# Nanobody substitutions against a Pseudomonas N-acetyltransferase

The target was an N-acetyltransferase from Pseudomonas.

Target sequence: MPRERTCLRYQLYRSRARKLAADSTSQLQYELELAGSNALDLSRVRFEAITSQALSAFELWDHPHFSWGDVVEWKAREPLALDIAIWFDDELCGMCFANPNKSRLRIRIVRLEGRPKEAHPLKNRIATLAMIAIEHYAHIIGSRFLEVQEPQEGAVSIYKELGFDFDTKGRLVKTLEHLVL

Starting nanobody, numbered sequentially along the chain: EVQLVESGGGLVEAGGSLRLSCVASGLTSRINIMAWFRQVPGQEREFVSHIRLSDGSTYYADSVKGRFTISRDNAKNAMYLQMNELKPDDTAVYYCAARLSNLLIVRPPPLYPFWGQGTQVTVSS

All structures and changes in binding were predicted by computation, and none was confirmed by measurement.

## F114I

In the starting design, which served as the first reference, the binder's CDR3 residue F114 rested against target helix residues L34 and A35. With isoleucine there, predicted binding was worse than the reference. The mutant could not be placed reliably on the target, but a smaller, branched side chain may have covered this patch less well than the ring.

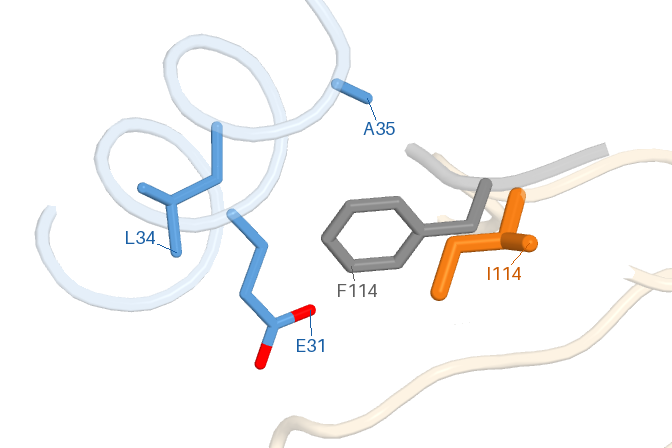
F114I beside target E31, L34 and A35, with the old side chain gray, the new one orange and target residues blue. Only one of the repeated predictions is pictured each time, with dashes for its possible hydrogen bonds; the text counts only contacts that most of the models share.

## N102V, I105F and F114E

In CDR3, N102 hydrogen-bonded to the target's V180 backbone, I105 lay against target M131, I132 and E135, and F114 covered target L34 and A35. Here the substitutions sharply lowered predicted binding. No dependable pose emerged. Putting glutamate on a nonpolar patch near target E31 was one plausible cost, though it was not tested alone.

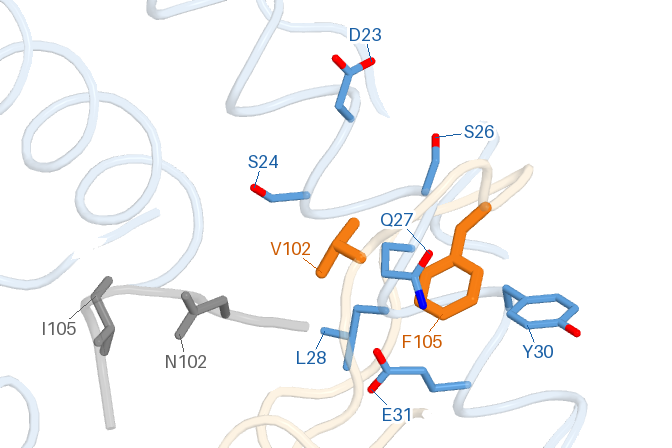
I105F and N102V, laid onto the earlier design's pose, with target S24, Q27, L28 and E31.

## S54I, L103I and P113F

S54 in CDR2 grazed target V180. In CDR3, L103 touched target S24 and I132, and P113 sat against target L28, E31 and L32. Together the substitutions were predicted to weaken binding. The mutant's placement was uncertain, although phenylalanine may have been too bulky for the site that proline occupied.

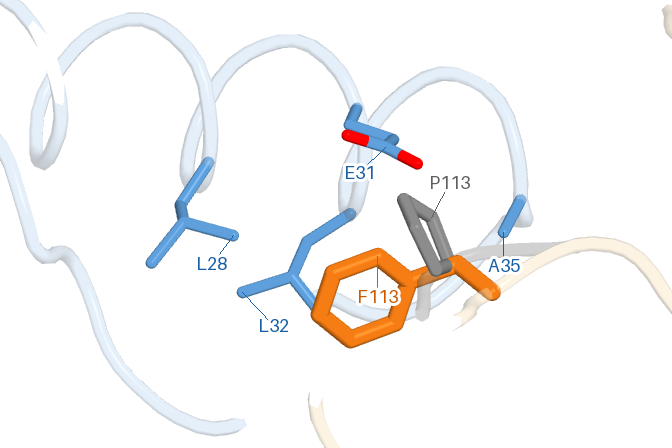
P113F with target L28, E31, L32 and A35.

## L100T, P108A and P113I

Binder L100 leaned on target E31 and bonded to it through the backbone, P108 brushed target T128, E161 and L162, and P113 met target L28, E31 and L32. With these CDR3 substitutions, computed binding fell far below the reference. There was no trustworthy pose to inspect, but removing two prolines could have loosened the loop.

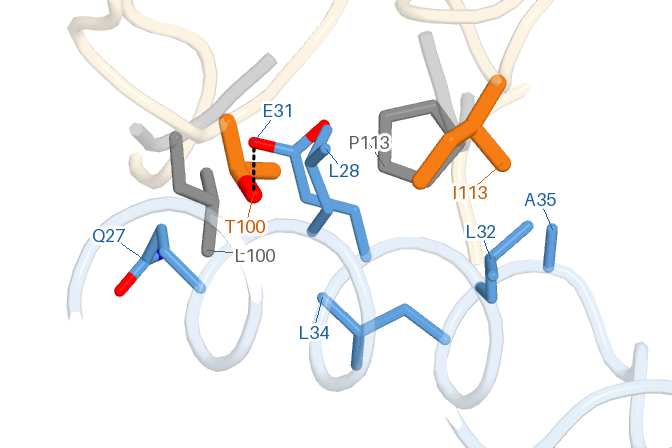
P113I and L100T with target L28, E31 and L32.

## R30K, L104N and F114Y

R30 in CDR1 only just reached target Y30. Binder L104 contacted target E135 and L179, and F114 contacted target L34 and A35. There was reason to expect weaker binding from this mutant.

K30 had no steady contact, N104 hydrogen-bonded to the target's E177 backbone, and Y114 kept only A35. Binder Y59 left target E177, and the backbone bonds from L100 and S101 to target E31 disappeared. The new polar bond apparently did not repay these losses.

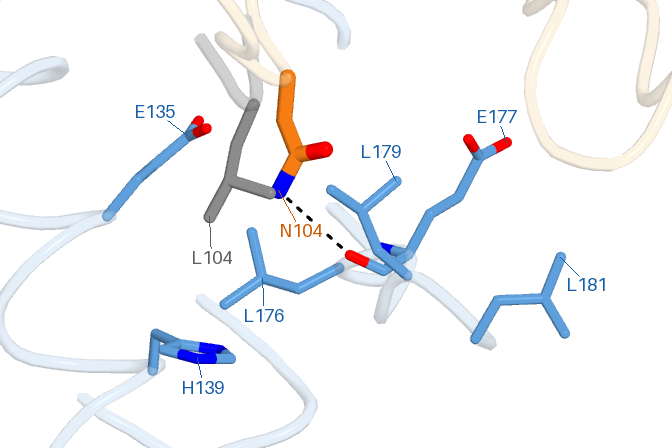
L104N with target E135, H139, E177 and L179.

## R107K

R107 in CDR3 lay against target E161 and G163, at the end of a helix. Against the reference, the lysine mutant came out worse in the prediction. Its pose was unresolved. Since the positive charge was kept, arginine's reach or flat guanidinium group probably mattered.

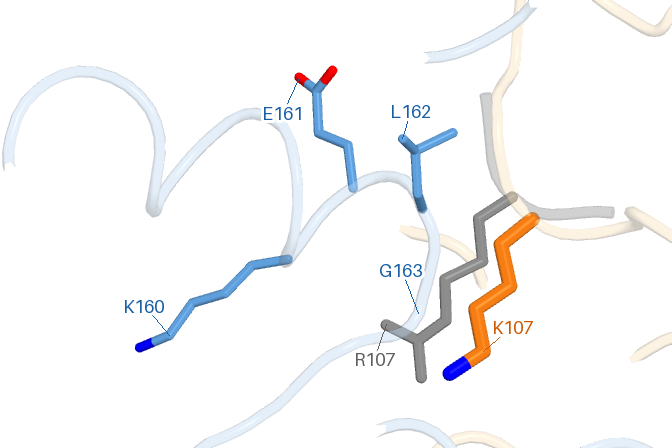
R107K with target E161, L162 and G163.

## S101T

S101 in CDR3 made a backbone hydrogen bond to target E31. Here threonine greatly raised predicted binding, and the mutant became the reference.

T101 kept that bond and added a side-chain bond to E31. Binder R99, N102 and F114 gained contacts with target L28, L181 and E31, respectively, while R52, Y59 and R107 lost theirs with target L179, E177 and G163. Threonine's extra methyl group restricts local conformation, so it may have oriented the hydroxyl and settled the loop against the helix.

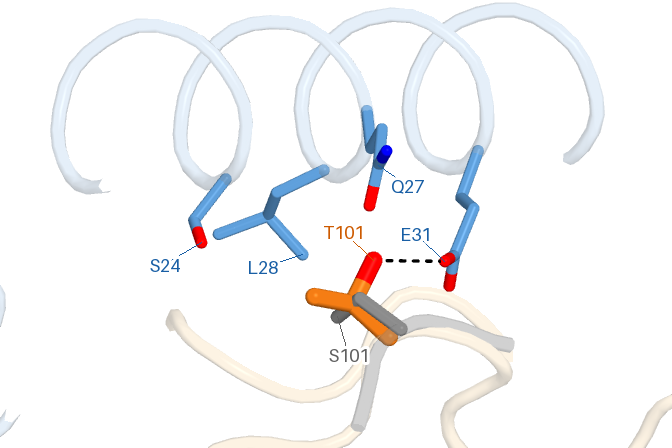
S101T with target S24, Q27, L28 and E31.

## F114R

The ring of binder F114 now covered target E31, L34 and A35. Arginine was predicted to weaken binding severely. R114 retained only A35, and binder N102 lost its bond to target V180, although Y59 and T101 picked up contacts. As with isoleucine, the likely problem was poorer coverage of a largely nonpolar patch.

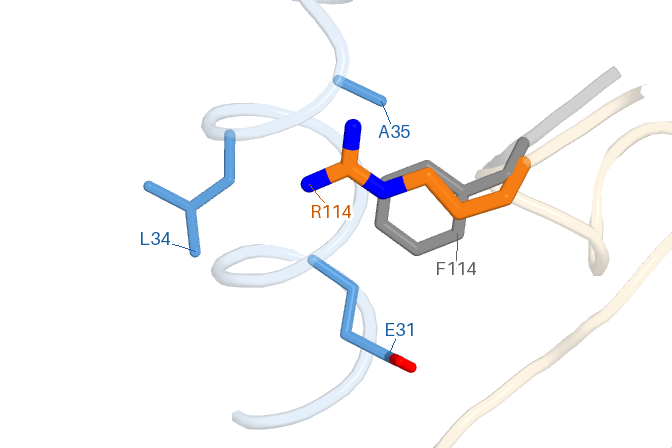
F114R with target E31, L34 and A35.

## L53W, T101S and P109T

L53 in CDR2 had no steady target contact, while in CDR3 T101 bonded to target E31 and P109 skimmed target E161. These substitutions took modelled binding far below the reference.

W53 and T109 gained nothing, and S101 still bonded to E31 through backbone and side chain. Binder Y59 regained target E177, but R99 lost target L28, and N102 lost target V180 and L181. This hinted that threonine offered more than a hydrogen bond, though the other substitutions may have contributed.

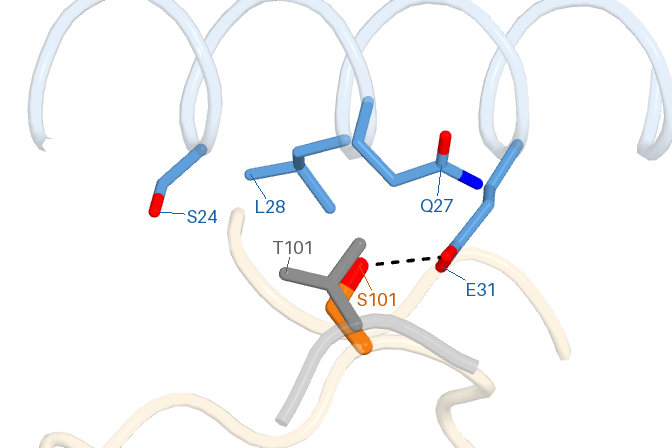
T101S with target S24, Q27, L28 and E31.

## I105L

In the reference, binder I105 rested on target helix residues M131 and I132. There was reason to expect about the same binding with leucine, so the reference stayed. L105 touched target M131, E135 and L162 and made a backbone bond to E135. Binder L103 and R107 gained contacts, while N102 lost its bond to target V180. The gains and losses seemed to balance.

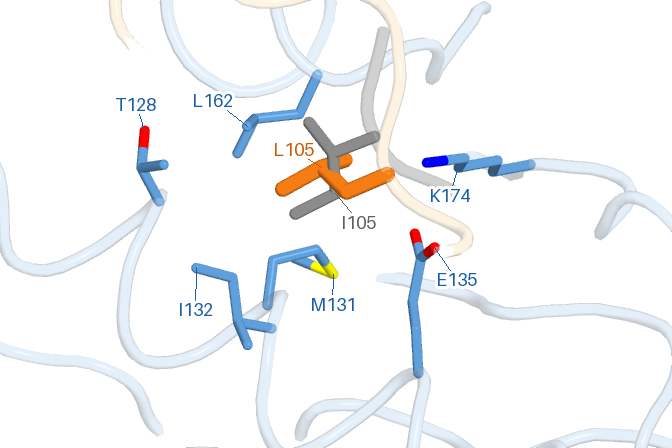
I105L with target M131, I132, E135 and L162.

## S57R, L104R and P110L

S57 in CDR2 lightly touched target E177. In CDR3, L104 lay against target E135, E177 and L179, and P110 grazed target L32. Predicted binding was better than the reference, and all three substitutions were carried forward.

R104 hydrogen-bonded to target H139 and the E135 backbone while lying against H139 and L179. L110 settled on target T128, whereas R57 only brushed target H178. Binder T101 gained target Q27, and N102 lost its bond to target V180. Arginine's long stem and polar tip plausibly suited the mixed surface around position 104, but no substitution could be credited alone.

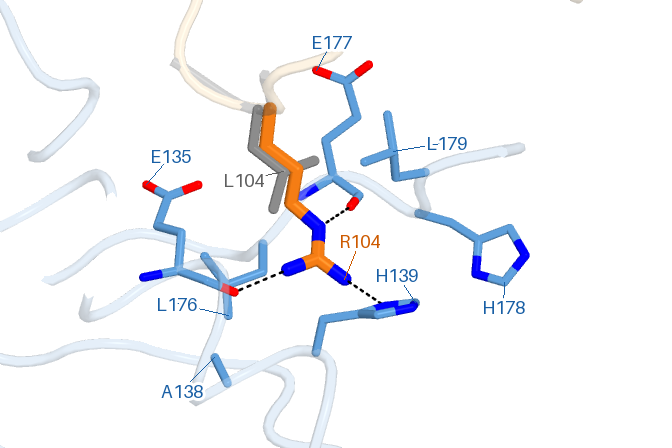
L104R with target E135, H139 and L179.

## H50Y, S54K and I105V

H50 and S54 in CDR2 made no lasting target contact, and binder I105 met target M131, I132 and E135. Here the substitutions kept predicted binding roughly steady and were not retained. Y50 and K54 stayed unengaged, V105 kept the same partners, and binder P108 gained target L162. Valine appeared large enough for this site.

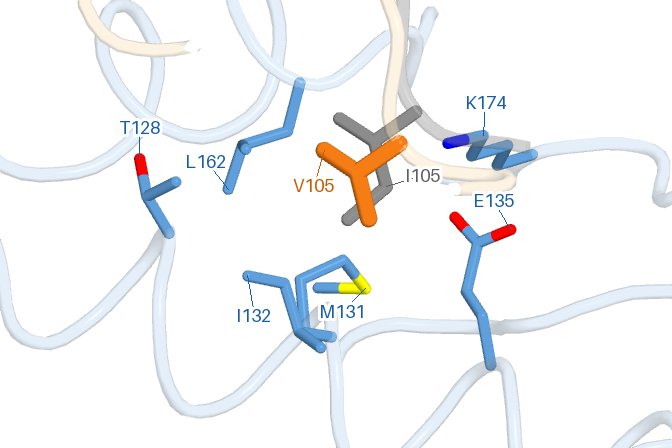
I105V with target M131, I132 and E135.

## N102Q, I105W and L110Q

Binder N102 skimmed target V180 and L181, I105 sat on target M131, I132 and E135, and L110 touched target T128. The combination was predicted to weaken binding greatly.

W105 shifted to target E135, L162 and K174, while Q102 and Q110 only grazed target L181 and L28, respectively. Binder R99, T101 and L103 lost their contacts with target L28, S24 and I132. Tryptophan may have displaced the loop, and losing leucine at 110 could have added to the cost.

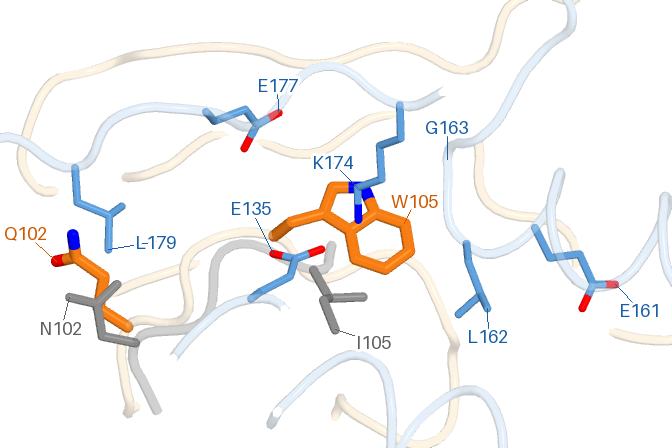
I105W and N102Q with target E135, L162, K174 and L179.

## I105G

This substitution removed the binder side chain that covered target M131, I132 and E135. Computed binding was far down relative to the reference. G105 offered only a backbone bond to E135, and binder T101 lost target S24, although P108 gained target L162. The missing hydrophobic contact and glycine's flexibility were both likely causes, since valine and leucine had been tolerated.

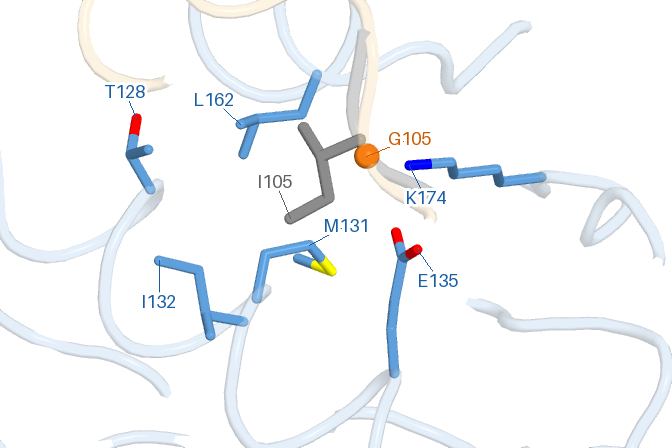
I105G with target M131, I132 and E135.

## P108A

P108 in CDR3 rested against target E161. There was reason to expect that alanine made binding weaker. A108 still touched E161, and binder I105 and P109 gained contacts, while T101 lost target S24. The contacts did not clearly explain the result, and proline may have mattered mainly for loop shape.

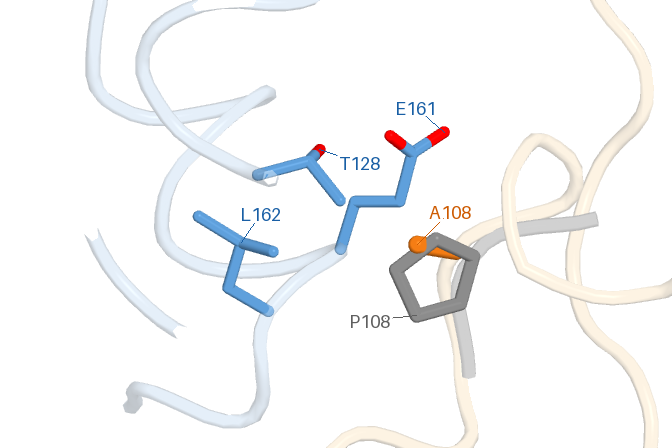
P108A with target T128, E161 and L162.

## R52K, R107Q and P113S

R52 in CDR2 brushed target L179. Binder R107 met target E161 and G163, and P113 met target L28, E31 and L32. The mutant's predicted binding was worse than the reference.

K52 grazed target V180, and Q107 touched target L162 and G163 and hydrogen-bonded to K174. S113 bonded to target E31 but gave up both leucines. Binder R99 moved from target L28 to E31, and I105 lost target I132. The added hydrogen bonds seemingly could not replace the nonpolar contacts.

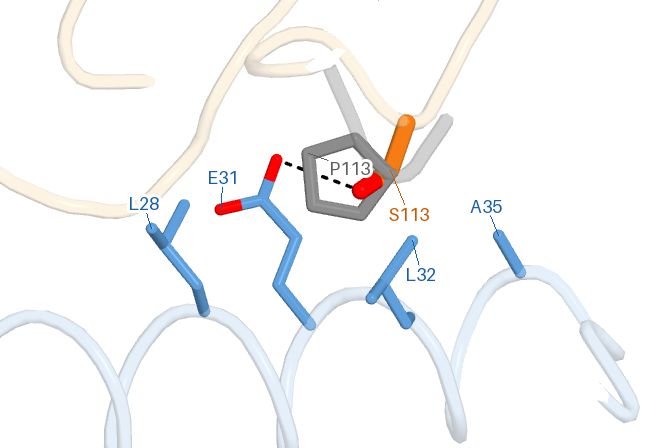
P113S with target L28, E31, L32 and A35.

## T101R

Binder T101 nestled among target S24, Q27 and L28 and bonded to E31 through backbone and side chain. Here arginine lowered predicted binding by a large margin. R101 touched only Q27. Binder R99, L100 and L103 lost interactions with target L28, E31 and I132, although R57 formed a salt bridge with target E177. The site was probably too tight for arginine, despite the nearby negative charge.

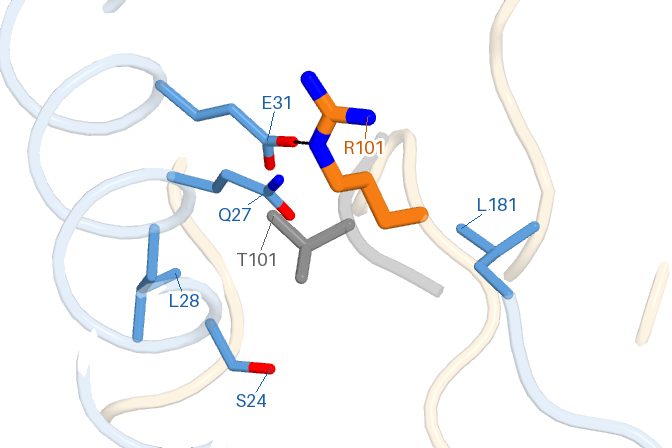
T101R with target S24, Q27, L28 and E31.

## D55L, T101S and R107K

D55 in CDR2 touched target V180. Binder T101 engaged target S24, Q27, L28 and E31, and R107 lay on target E161 and G163. These substitutions were predicted to weaken binding.

L55 kept V180, S101 scarcely reached E31, and K107 kept only E161. Binder R99 lost target L28, while R57 gained a salt bridge to target E177. The result agreed with the earlier single substitutions favoring threonine at 101 and arginine at 107, and left the effect of D55L unknown.

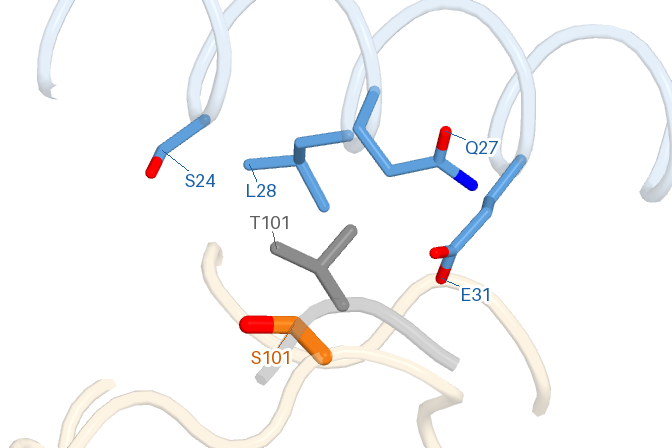
T101S with target S24, Q27, L28 and E31.

## Final design: S57R, S101T, L104R and P110L

The best design carried these four substitutions and was predicted to bind far better than the start. Its interface was modelled with moderate confidence.

Final sequence: EVQLVESGGGLVEAGGSLRLSCVASGLTSRINIMAWFRQVPGQEREFVSHIRLSDGRTYYADSVKGRFTISRDNAKNAMYLQMNELKPDDTAVYYCAARLTNLRIVRPPLLYPFWGQGTQVTVSS

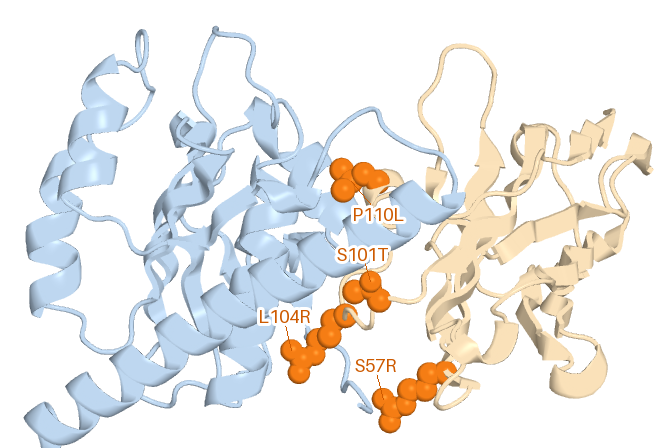
The final complex, with the target pale blue, the binder pale orange and side chains that differ from the start as orange spheres.

## What the predictions favored

The predictions favored an interface carried by CDR3. Along the target helix from S24 to A35, they preferred threonine at binder position 101, where it fitted closely and joined the L100 backbone in bonding to target E31. The nonpolar surface of that helix was best served by phenylalanine at 114 and probably proline at 113, although the latter was only changed in combination.

Against target M131 and I132, binder position 105 called for a medium aliphatic side chain: isoleucine, leucine or valine. Near target E161, the binder did best with R107 and P108. Binder R104, at target H139 and L179, and L110, at target T128, were favored as a set with R57.

The changes to avoid were glycine and probably large aromatics at 105, arginine at 101, lysine at 107, isoleucine or charged residues at 114, and loss of the proline at 108. Mutants that gained hydrogen bonds or salt bridges while giving up close nonpolar contact were generally predicted to bind more weakly.